# Design review: a nanobody against the EutR DNA-binding domain

The target was the AraC/XylS-type helix-turn-helix domain of EutR, a transcriptional activator from Salmonella typhimurium.

Target sequence: SRAREYVLENMSEPLTVLDLCNQLHVSRRTLQNAFHAILGIGPNAWLKRIRLNAVRRELISPWSQSATVKDAAMQWGFWHLGQFATDYQQLFAEKPSLTLHQ

Starting nanobody, numbered sequentially along the chain: EVQLQASGGGFVQPGGSLRLSCAASGYLFSLLSMGWFRQAPGKEREFVSAIGIGLDPATYYADSVKGRFTISRDNSKNTVYLQMNSLRAEDTATYYCAPVLFASEYLTASQVKYWGQGTQVTVSS

Predicted complex (target, then binder):
């Protein structure tokens, strides 16, 4: 729950593209167009990267309650651990196990 | 459309301080991680500092500026700041702000999709 607080001010889990549309009073198409123009990815891909970064911050933190890569990933909604590890490595250029043991 | 305007640059003596501002337009600012980058003449644009989103956003700094520069943001003003203290001749550059996918110490200029206009910082030596 502590790691969820950095995503958006006062927003709680689960955060979805529909939640963003409702909060910002924009259509899904408008939100997708804005994200692609500014960041080069859509809002679903952005949310995934935010969650991957949250896992990484937890794995680095000496004060984290998670003892394993599995626990951290599942806390942030990654239930398919093989795919998570692939996505994590693609984004950060290292395996999550390496991040944990550094 | 997003417009980013960096300002606050100028001429300063070594050891001096400057505060840069980056004003953003648009409704997405509070959802955007933001970075400061700089480019000295003849060099590639390099990472300086980044700030994440949320109430207590993570901050990151290039090794060359740690302890001297502080990044902050004010979402009510759609603005990111860079407080630069103990300035050195090596800090002379054009400084740019940009939205980034997430704040990290591993950011590079090649990951930036959109650049704001820069502001010149000159530290006389």
């Amino acid at each position: 729950s502590r790691a969820r607080e950095y995503v958006l001010e006062n927003m709680s889990e689960p955060l979805t593209v529909l939640d963003l549309c409702n909060q910002l009073h924009v259509s899904r198409r408008t939100l997708q167009n804005a994200f692609h123009a500014i960041l080069g990815i859509g809002p679903n891909a952005w949310l995934k990267r935010i969650r991957l970064n949250a896992v990484r911050r937890e794995l680095i933190s000496p004060w984290s309650q998670s003892a394993t890569v599995k626990d951290a990933a599942m806390q942030w909604g990654f239930w398919h651990l093989g795919q998570f590890a692939t996505d994590y490595q693609q984004l950060f250029a290292e395996k999550p196990s390496l991040t944990l043991h550094q | 459309e997003v417009q980013l305007q960096a300002s606050g640059g100028g001429f300063v003596q070594p050891g001096g301080s400057l505060r840069l501002s980056c004003a953003a337009s648009g409704y997405l600012f509070s959802l955007l991680s933001m970075g400061w980058f700089r480019q000295a003449p003849g060099k590639e644009r390099e990472f300086v500092s980044a700030i994440g989103i949320g109430l207590d956003p993570a901050t990151y700094y290039a090794d060359s500026v740690k302890g001297r520069f502080t990044i902050s943001r004010d979402n009510s003003k759609n603005t990111v700041y860079l407080q630069m203290n103990s300035l050195r001749a090596e800090d002379t550059a054009t400084y740019y702000c940009a939205p980034v996918l997430f704040a990290s110490e591993y950011l590079t200029a090649s990951q930036v999709k959109y650049w704001g206009q820069g502001t010149q910082v000159t530290v006389s030596s």

All structures here were computed models of the complex, and all binding outcomes were predictions drawn from them, not measurements.

## The CDR1 and CDR3 contacts

With binder leucine 32 changed to glutamine, predicted binding was reduced relative to the starting design. This CDR1 leucine had rested against target Ile38 and Leu39, and the variant could not be placed reliably. A polar amide was probably a poor partner for those two aliphatic side chains, and Leu32 stayed.

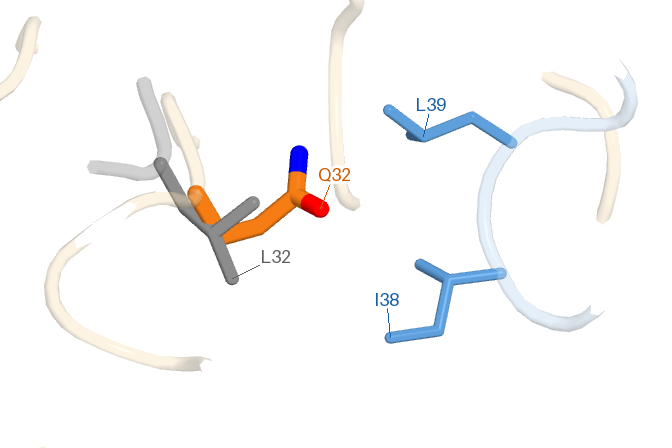
Leucine 32 to glutamine, with the old side chain in gray, the new one in orange, and target Ile38 and Leu39 in blue. Dashes in these pictures mark polar contacts in a single prediction; the text goes by what most predictions agree on, which may be fewer bonds.

One would expect the tyrosine 27 to isoleucine variant to bind more weakly than the running best. In CDR1, Tyr27 had covered target Leu24 and Val26, whereas the variant gave no dependable pose. Isoleucine is also hydrophobic, so the ring's reach or flat shape may have mattered. Tyr27 was retained.

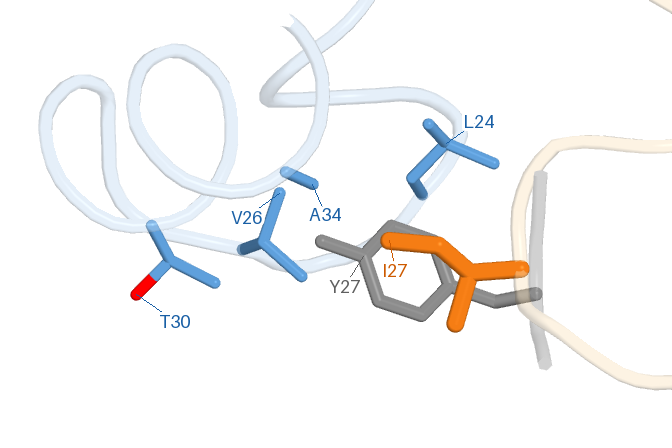
Tyrosine 27 to isoleucine, beside target Leu24, Val26, Thr30 and Ala34.

The binder was next modified in CDR3, from phenylalanine 102 to valine, and its predicted affinity held about steady. Valine touched the same target residues as the ring: Asn53, Leu91 and Phe92. Elsewhere, binder Ile53 gained contact with target Ile50, and binder Asp56 gained a backbone hydrogen bond to target Arg57. A smaller hydrophobic residue seemed adequate but offered no clear advantage, so Phe102 remained.

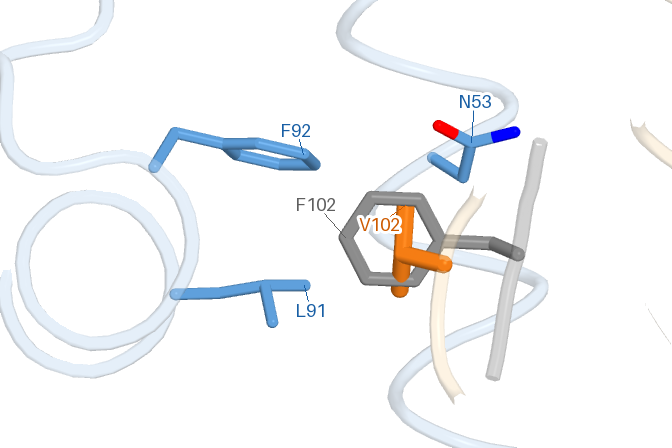
Phenylalanine 102 to valine, beside target Asn53, Leu91 and Phe92.

Changing leucine 31 to glutamine rendered the binder less potent in predicted binding. Leu31, in CDR1, had leaned on target Trp46, and no trustworthy pose emerged without it. As at position 32, the likely cost was placing a polar group against a largely nonpolar surface. The change was dropped.

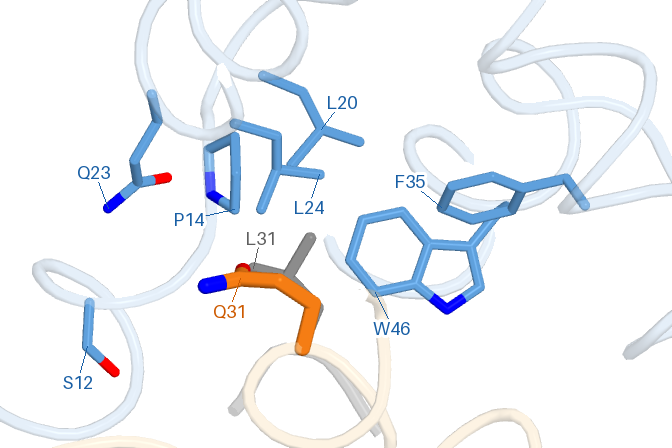
Leucine 31 to glutamine, among target residues including Leu20, Leu24, Phe35 and Trp46.

With lysine 113 changed to histidine in CDR3, binding was predicted to be enhanced. Lysine had lain along target Ile38, Leu39 and Gly40, where a helix ends. Histidine preserved those contacts and added a hydrogen bond to the backbone of target His36. Helix ends often expose backbone carbonyls, and the compact ring plausibly reached one while still packing. His113 entered the running best.

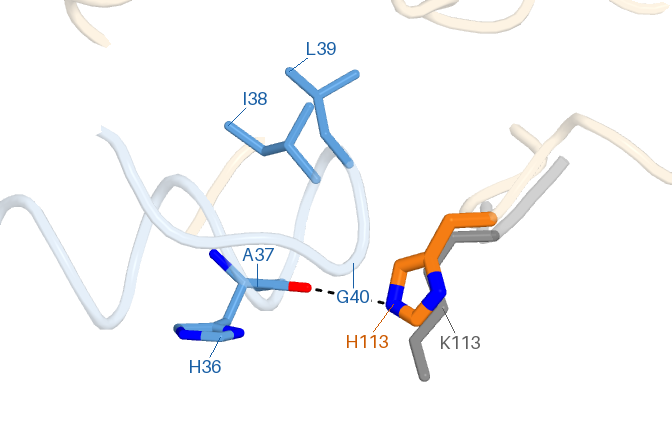
Lysine 113 to histidine, beside target His36 through Gly40.

A variant combining leucine 32 to lysine, leucine 101 to isoleucine and phenylalanine 102 to tyrosine would be expected to bind far more weakly than the running best. Binder Leu32 had contacted target Ile38 and Leu39, binder Leu101 had met target Leu39 and Ile41, and binder Phe102 had met target Asn53 and Phe92. The variant's placement was uncertain. A charge facing hydrophobic residues was a plausible cause, but no change was isolated, and none was kept.

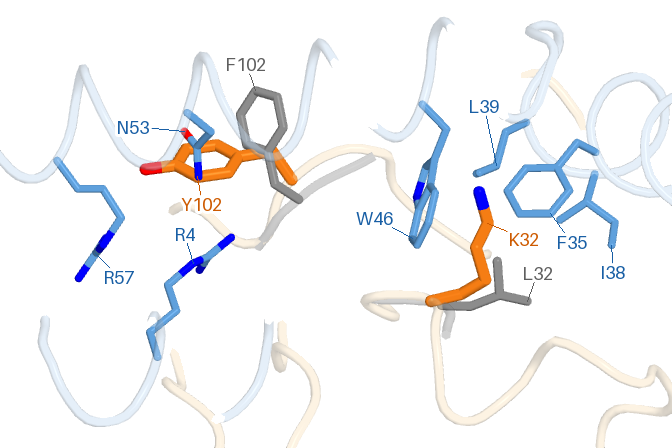
Phenylalanine 102 to tyrosine and leucine 32 to lysine, overlaid on the earlier pose near target Ile38, Leu39, Trp46 and Asn53.

## CDR2 and the surface around target Ile38

Three changes modified CDR2, isoleucine 53 to serine, glycine 54 to tryptophan and leucine 55 to proline, and predicted affinity rose. Binder position 53 gave up its contact with target Leu8. Tryptophan reached target Ile50, where glycine had had no stable partner, and proline met target Ile50 and Trp76, where leucine had only grazed target Tyr6. Added hydrophobic packing and a stiffer loop may both have helped. The credit could not be divided, and all three were carried forward.

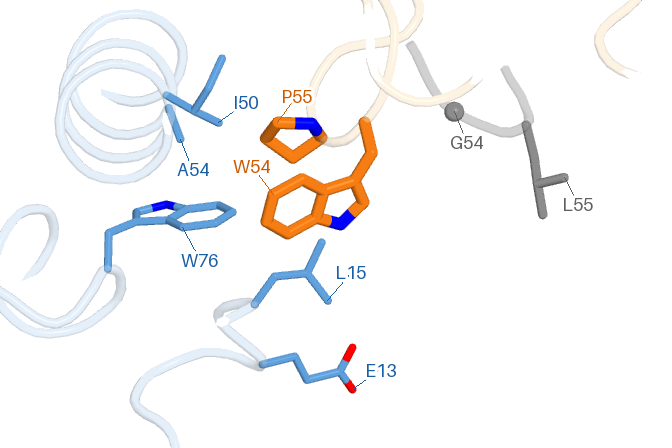
Glycine 54 to tryptophan and leucine 55 to proline near target Ile50, Ala54 and Trp76, with the old binder overlaid on the new pose.

Changing leucine 28 to isoleucine left the binder about equally potent in predicted binding. Both isomers sat against target Ala34, Phe35 and Ile38, and binder Tyr27 picked up a contact with target Thr30. This CDR1 site appeared to tolerate either branching pattern. Leu28 stayed.

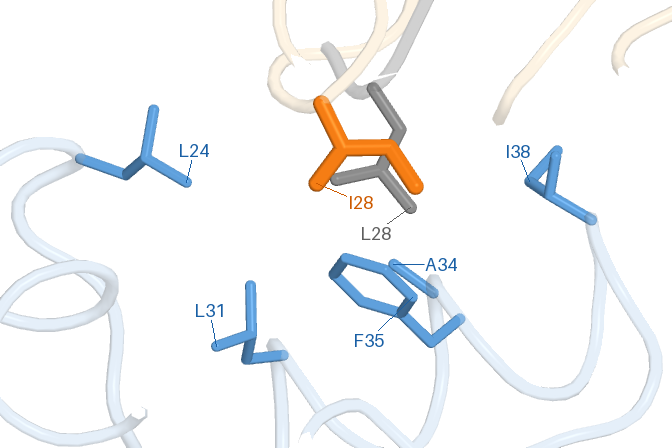
Leucine 28 to isoleucine, near target Ala34, Phe35 and Ile38.

With tyrosine 114 changed to phenylalanine in CDR3, predicted binding was roughly maintained. Either ring touched target Ile38, which suggested that the hydroxyl contributed little. Binder Pro55 also gained contact with target Ala54, without evident benefit, and Tyr114 was kept.

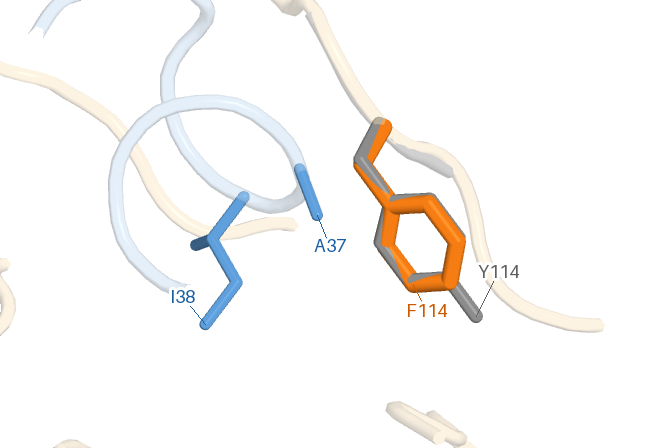
Tyrosine 114 to phenylalanine, beside target Ala37 and Ile38.

One would expect the variant with leucine 28 to isoleucine, leucine 32 to phenylalanine and phenylalanine 102 to glycine to bind far more weakly than the running best. Binder Ile28 kept target Phe35 but traded target Ala34 and Ile38 for Leu24. Binder Phe32 added target Phe35 and Trp46 to the leucine's contacts, and binder Leu101 gained target Leu39 and Ile41. Glycine, however, lost the ring's hold on target Arg49, Ile50, Asn53, Leu91 and Phe92. Since Ile28 alone had been neutral, suspicion fell on the other two changes or on the combination. All were discarded.

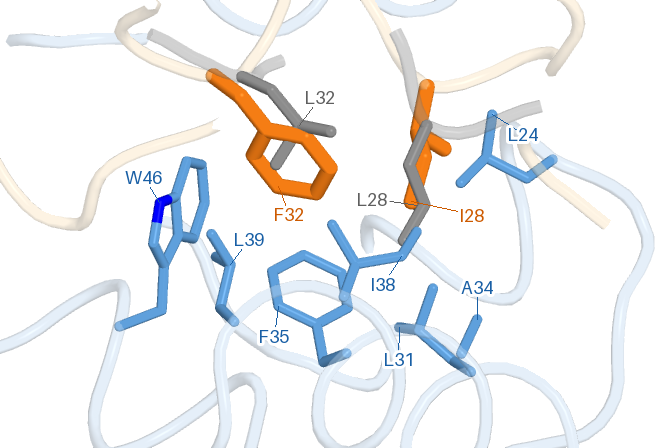
Leucine 28 to isoleucine and leucine 32 to phenylalanine, near target Leu24, Phe35, Ile38, Leu39 and Trp46.

## CDR3 and its neighbouring loops

When the binder was modified from histidine 113 to methionine, its predicted affinity fell sharply. Histidine had bonded to the target His36 backbone while lying against target Ile38, Leu39 and Gly40, and the variant yielded no reliable complex. Methionine's side chain cannot donate that hydrogen bond, which may explain part of the loss. His113 remained.

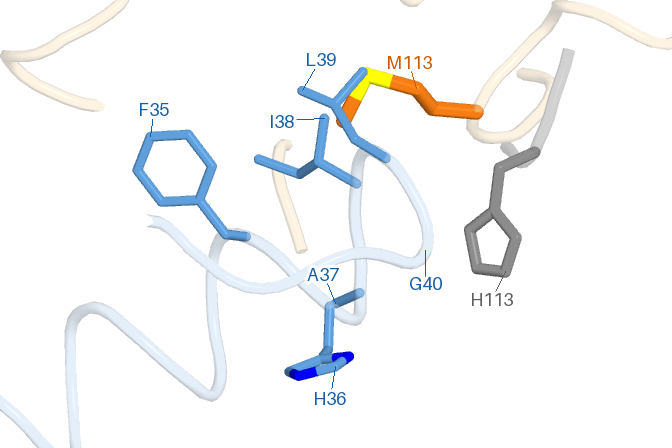
Histidine 113 to methionine, overlaid on the earlier pose beside target Phe35 through Gly40.

Changing serine 104 to glycine made the binder neither clearly more nor less potent in predicted binding. Neither residue at this CDR3 position engaged the target consistently. A hydrogen bond from binder Tyr60 to target Arg57 disappeared at little apparent cost. Ser104 was retained.

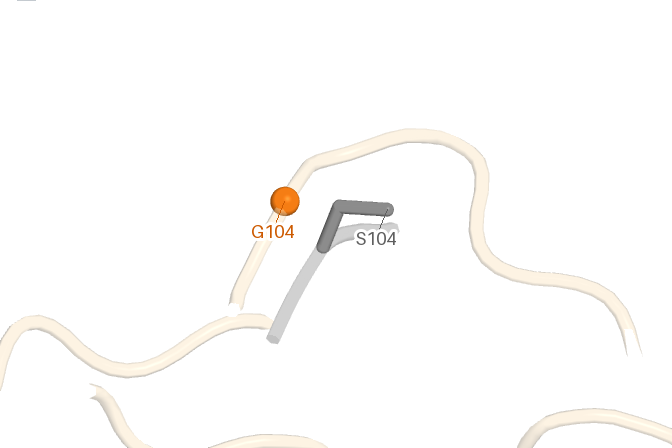
Serine 104 to glycine, with no target residue close enough to be drawn.

With proline 55 to leucine, glutamate 105 to aspartate and histidine 113 to arginine applied together, predicted binding was reduced. In a shifted pose, binder Leu55 kept target Ile50 and exchanged target Trp76 for Leu15 and Trp46. Binder Asp105 formed a salt bridge with target Arg49, where glutamate had made no lasting contact. Binder Arg113 bonded to the backbone of target Ala37 instead of His36 and lost target Ile38. Other contacts were both gained and lost, so the cause could not be assigned, and the variant was set aside.

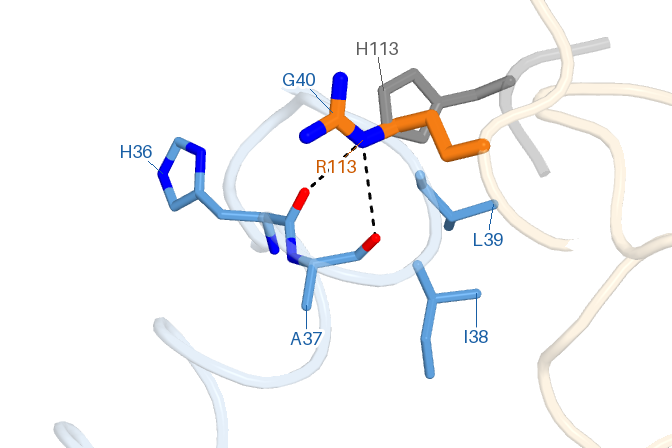
Histidine 113 to arginine, beside target His36 through Gly40.

The variant carrying leucine 31 to tryptophan, tryptophan 54 to asparagine and proline 99 to arginine would be expected to bind far more weakly than the running best. The original residues, one in each CDR, had touched target Trp46, Ile50 and Ile38, respectively. No convincing pose remained. Crowding, lost hydrophobic surface or a poorly accommodated charge could each have contributed, and none of the changes went forward.

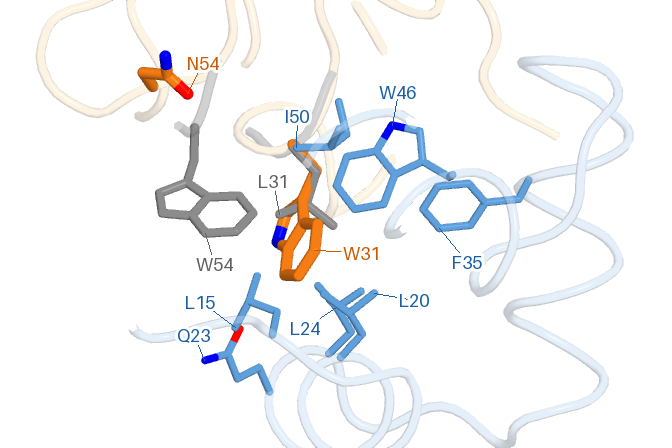
Leucine 31 to tryptophan and tryptophan 54 to asparagine, overlaid on the earlier pose near target Phe35, Trp46 and Ile50.

The binder was then modified through leucine 32 to phenylalanine, tryptophan 54 to glycine and proline 55 to leucine, and its computed affinity fell. Binder Phe32 added target Phe35, but the two CDR2 positions lost target Ile50 and Trp76, leaving glycine just brushing target Ser12. The pose moved: binder Leu31 and Leu101 gained contacts, while binder Leu28 left target Ala34 and Phe35, and binder Tyr114 left target Ile38. This fitted a role for CDR2 packing, though the larger residue at 32 could also have been responsible. The running best stood.

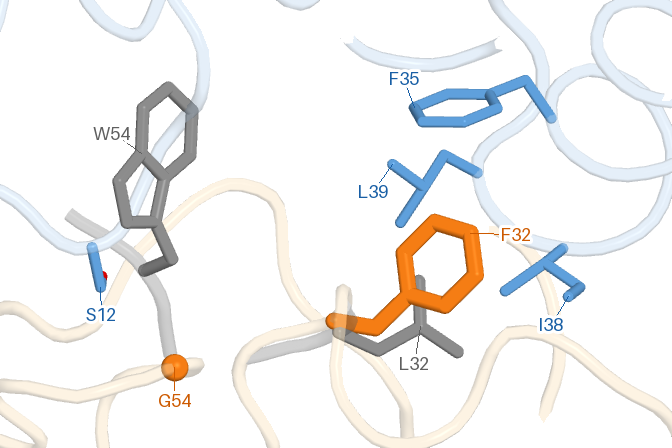
Tryptophan 54 to glycine and leucine 32 to phenylalanine near target Ser12, Phe35, Ile38 and Leu39, with the old binder overlaid on the new pose.

Together, phenylalanine 102 to glycine, tyrosine 106 to asparagine and histidine 113 to tyrosine rendered the binder less potent in predicted binding. Glycine again vacated the patch around target Leu91 and Phe92, and asparagine lost a marginal contact with target Arg56. Binder Tyr113 lay against target Ala37, Leu39 and Gly40 without histidine's hydrogen bond. Binder Leu101 gained target Leu39 and Ile41, while binder Tyr60 lost its bond to target Arg57. The effects could not be separated, and the variant was dropped.

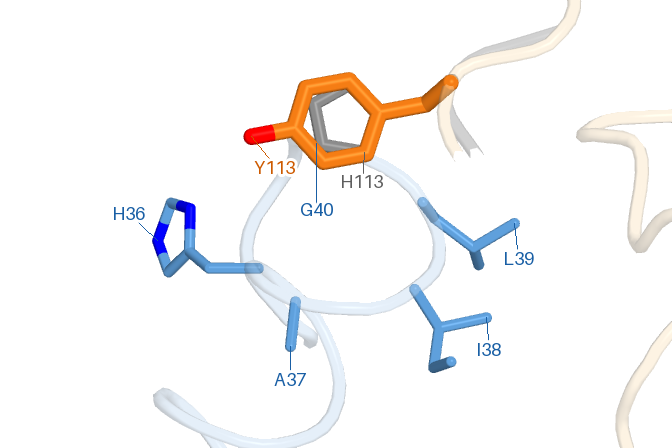
Histidine 113 to tyrosine, beside target His36 through Gly40.

With histidine 113 changed to serine, predicted binding was greatly reduced. Serine bonded to the backbone of target Leu39 instead of His36 and no longer touched target Ile38 or Gly40, although binder Leu101 gained target Leu39 and Ile41. A backbone hydrogen bond alone thus seemed insufficient, and histidine probably supplied both a well-placed bond and useful bulk. His113 stayed.

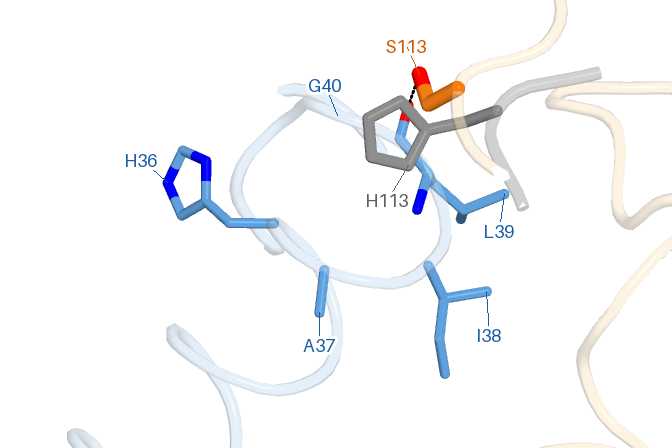
Histidine 113 to serine, beside target His36 through Gly40.

## Position 54 in CDR2

One would expect the tryptophan 54 to phenylalanine variant to bind more tightly than the running best. Tryptophan had rested only on target Ile50. Phenylalanine nestled among target Arg4, Val7, Leu8, Met11, Trp46 and Ile50, and made a backbone hydrogen bond to target Asn53. The smaller ring apparently fitted a mostly hydrophobic pocket between helices that the indole had not entered.

Nearby, binder Ser30 gained a hydrogen bond to target Ser1, binder Ser53 a backbone hydrogen bond to target Arg4, and binder Pro55 a contact with target Ala54. Binder Tyr60, Pro99 and Phe102 lost their respective contacts with target Arg57, Ile38 and Asn53. Phe54 was adopted.

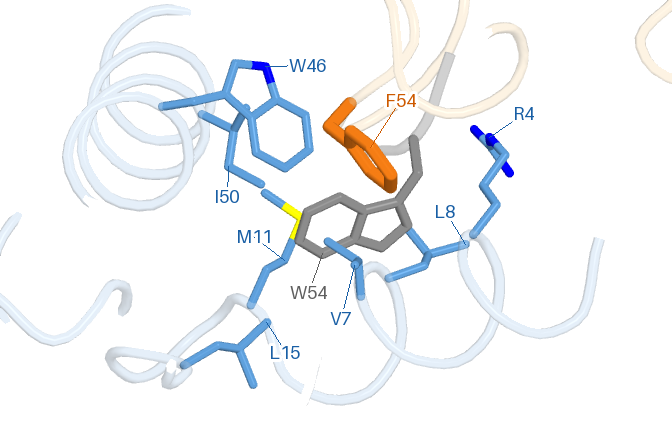
Tryptophan 54 to phenylalanine, among target Arg4, Val7, Leu8, Met11, Trp46 and Ile50.

## The interface as a whole

The best design overall carried Ser53, Phe54, Pro55 and His113. It was predicted to bind far better than the start, and its interface was modelled with confidence.

Final sequence: EVQLQASGGGFVQPGGSLRLSCAASGYLFSLLSMGWFRQAPGKEREFVSAIGSFPDPATYYADSVKGRFTISRDNSKNTVYLQMNSLRAEDTATYYCAPVLFASEYLTASQVHYWGQGTQVTVSS

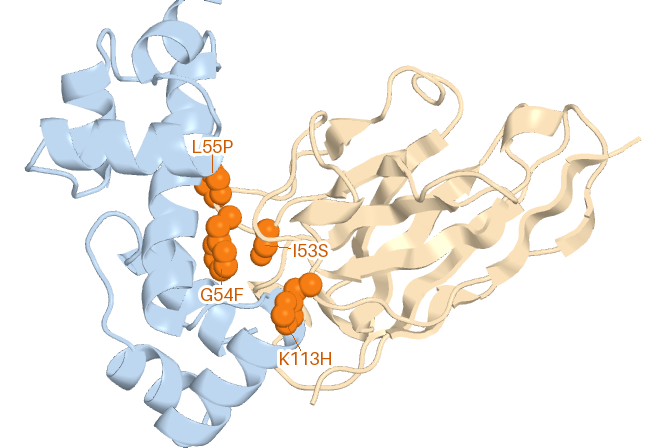
The final complex, with the target in pale blue, the binder in pale orange and side chains that differ from the start as orange spheres.

The predictions favored broad hydrophobic coverage with a few well-placed polar contacts. The clearest preferences were phenylalanine at binder position 54, in the pocket by target Trp46 and Ile50, and histidine at 113, bonding to the target His36 backbone while packing at the helix end. In the final model, binder Pro55 lay against target Ala54 and Arg57, and binder Asp56 formed a salt bridge with that arginine, though neither was tested alone.

In CDR1, the predictions favored tyrosine over isoleucine at 27 and leucines at 31 and 32, facing target Trp46, Ile38 and Leu39. They accepted leucine or isoleucine at 28 and, in CDR3, phenylalanine or valine at 102, serine or glycine at 104, and tyrosine or phenylalanine at 114. They argued against polar replacements at 31 and 32 and against replacing His113. Glycine at 54 or 102 also looked unfavorable, although that evidence came only from combined changes.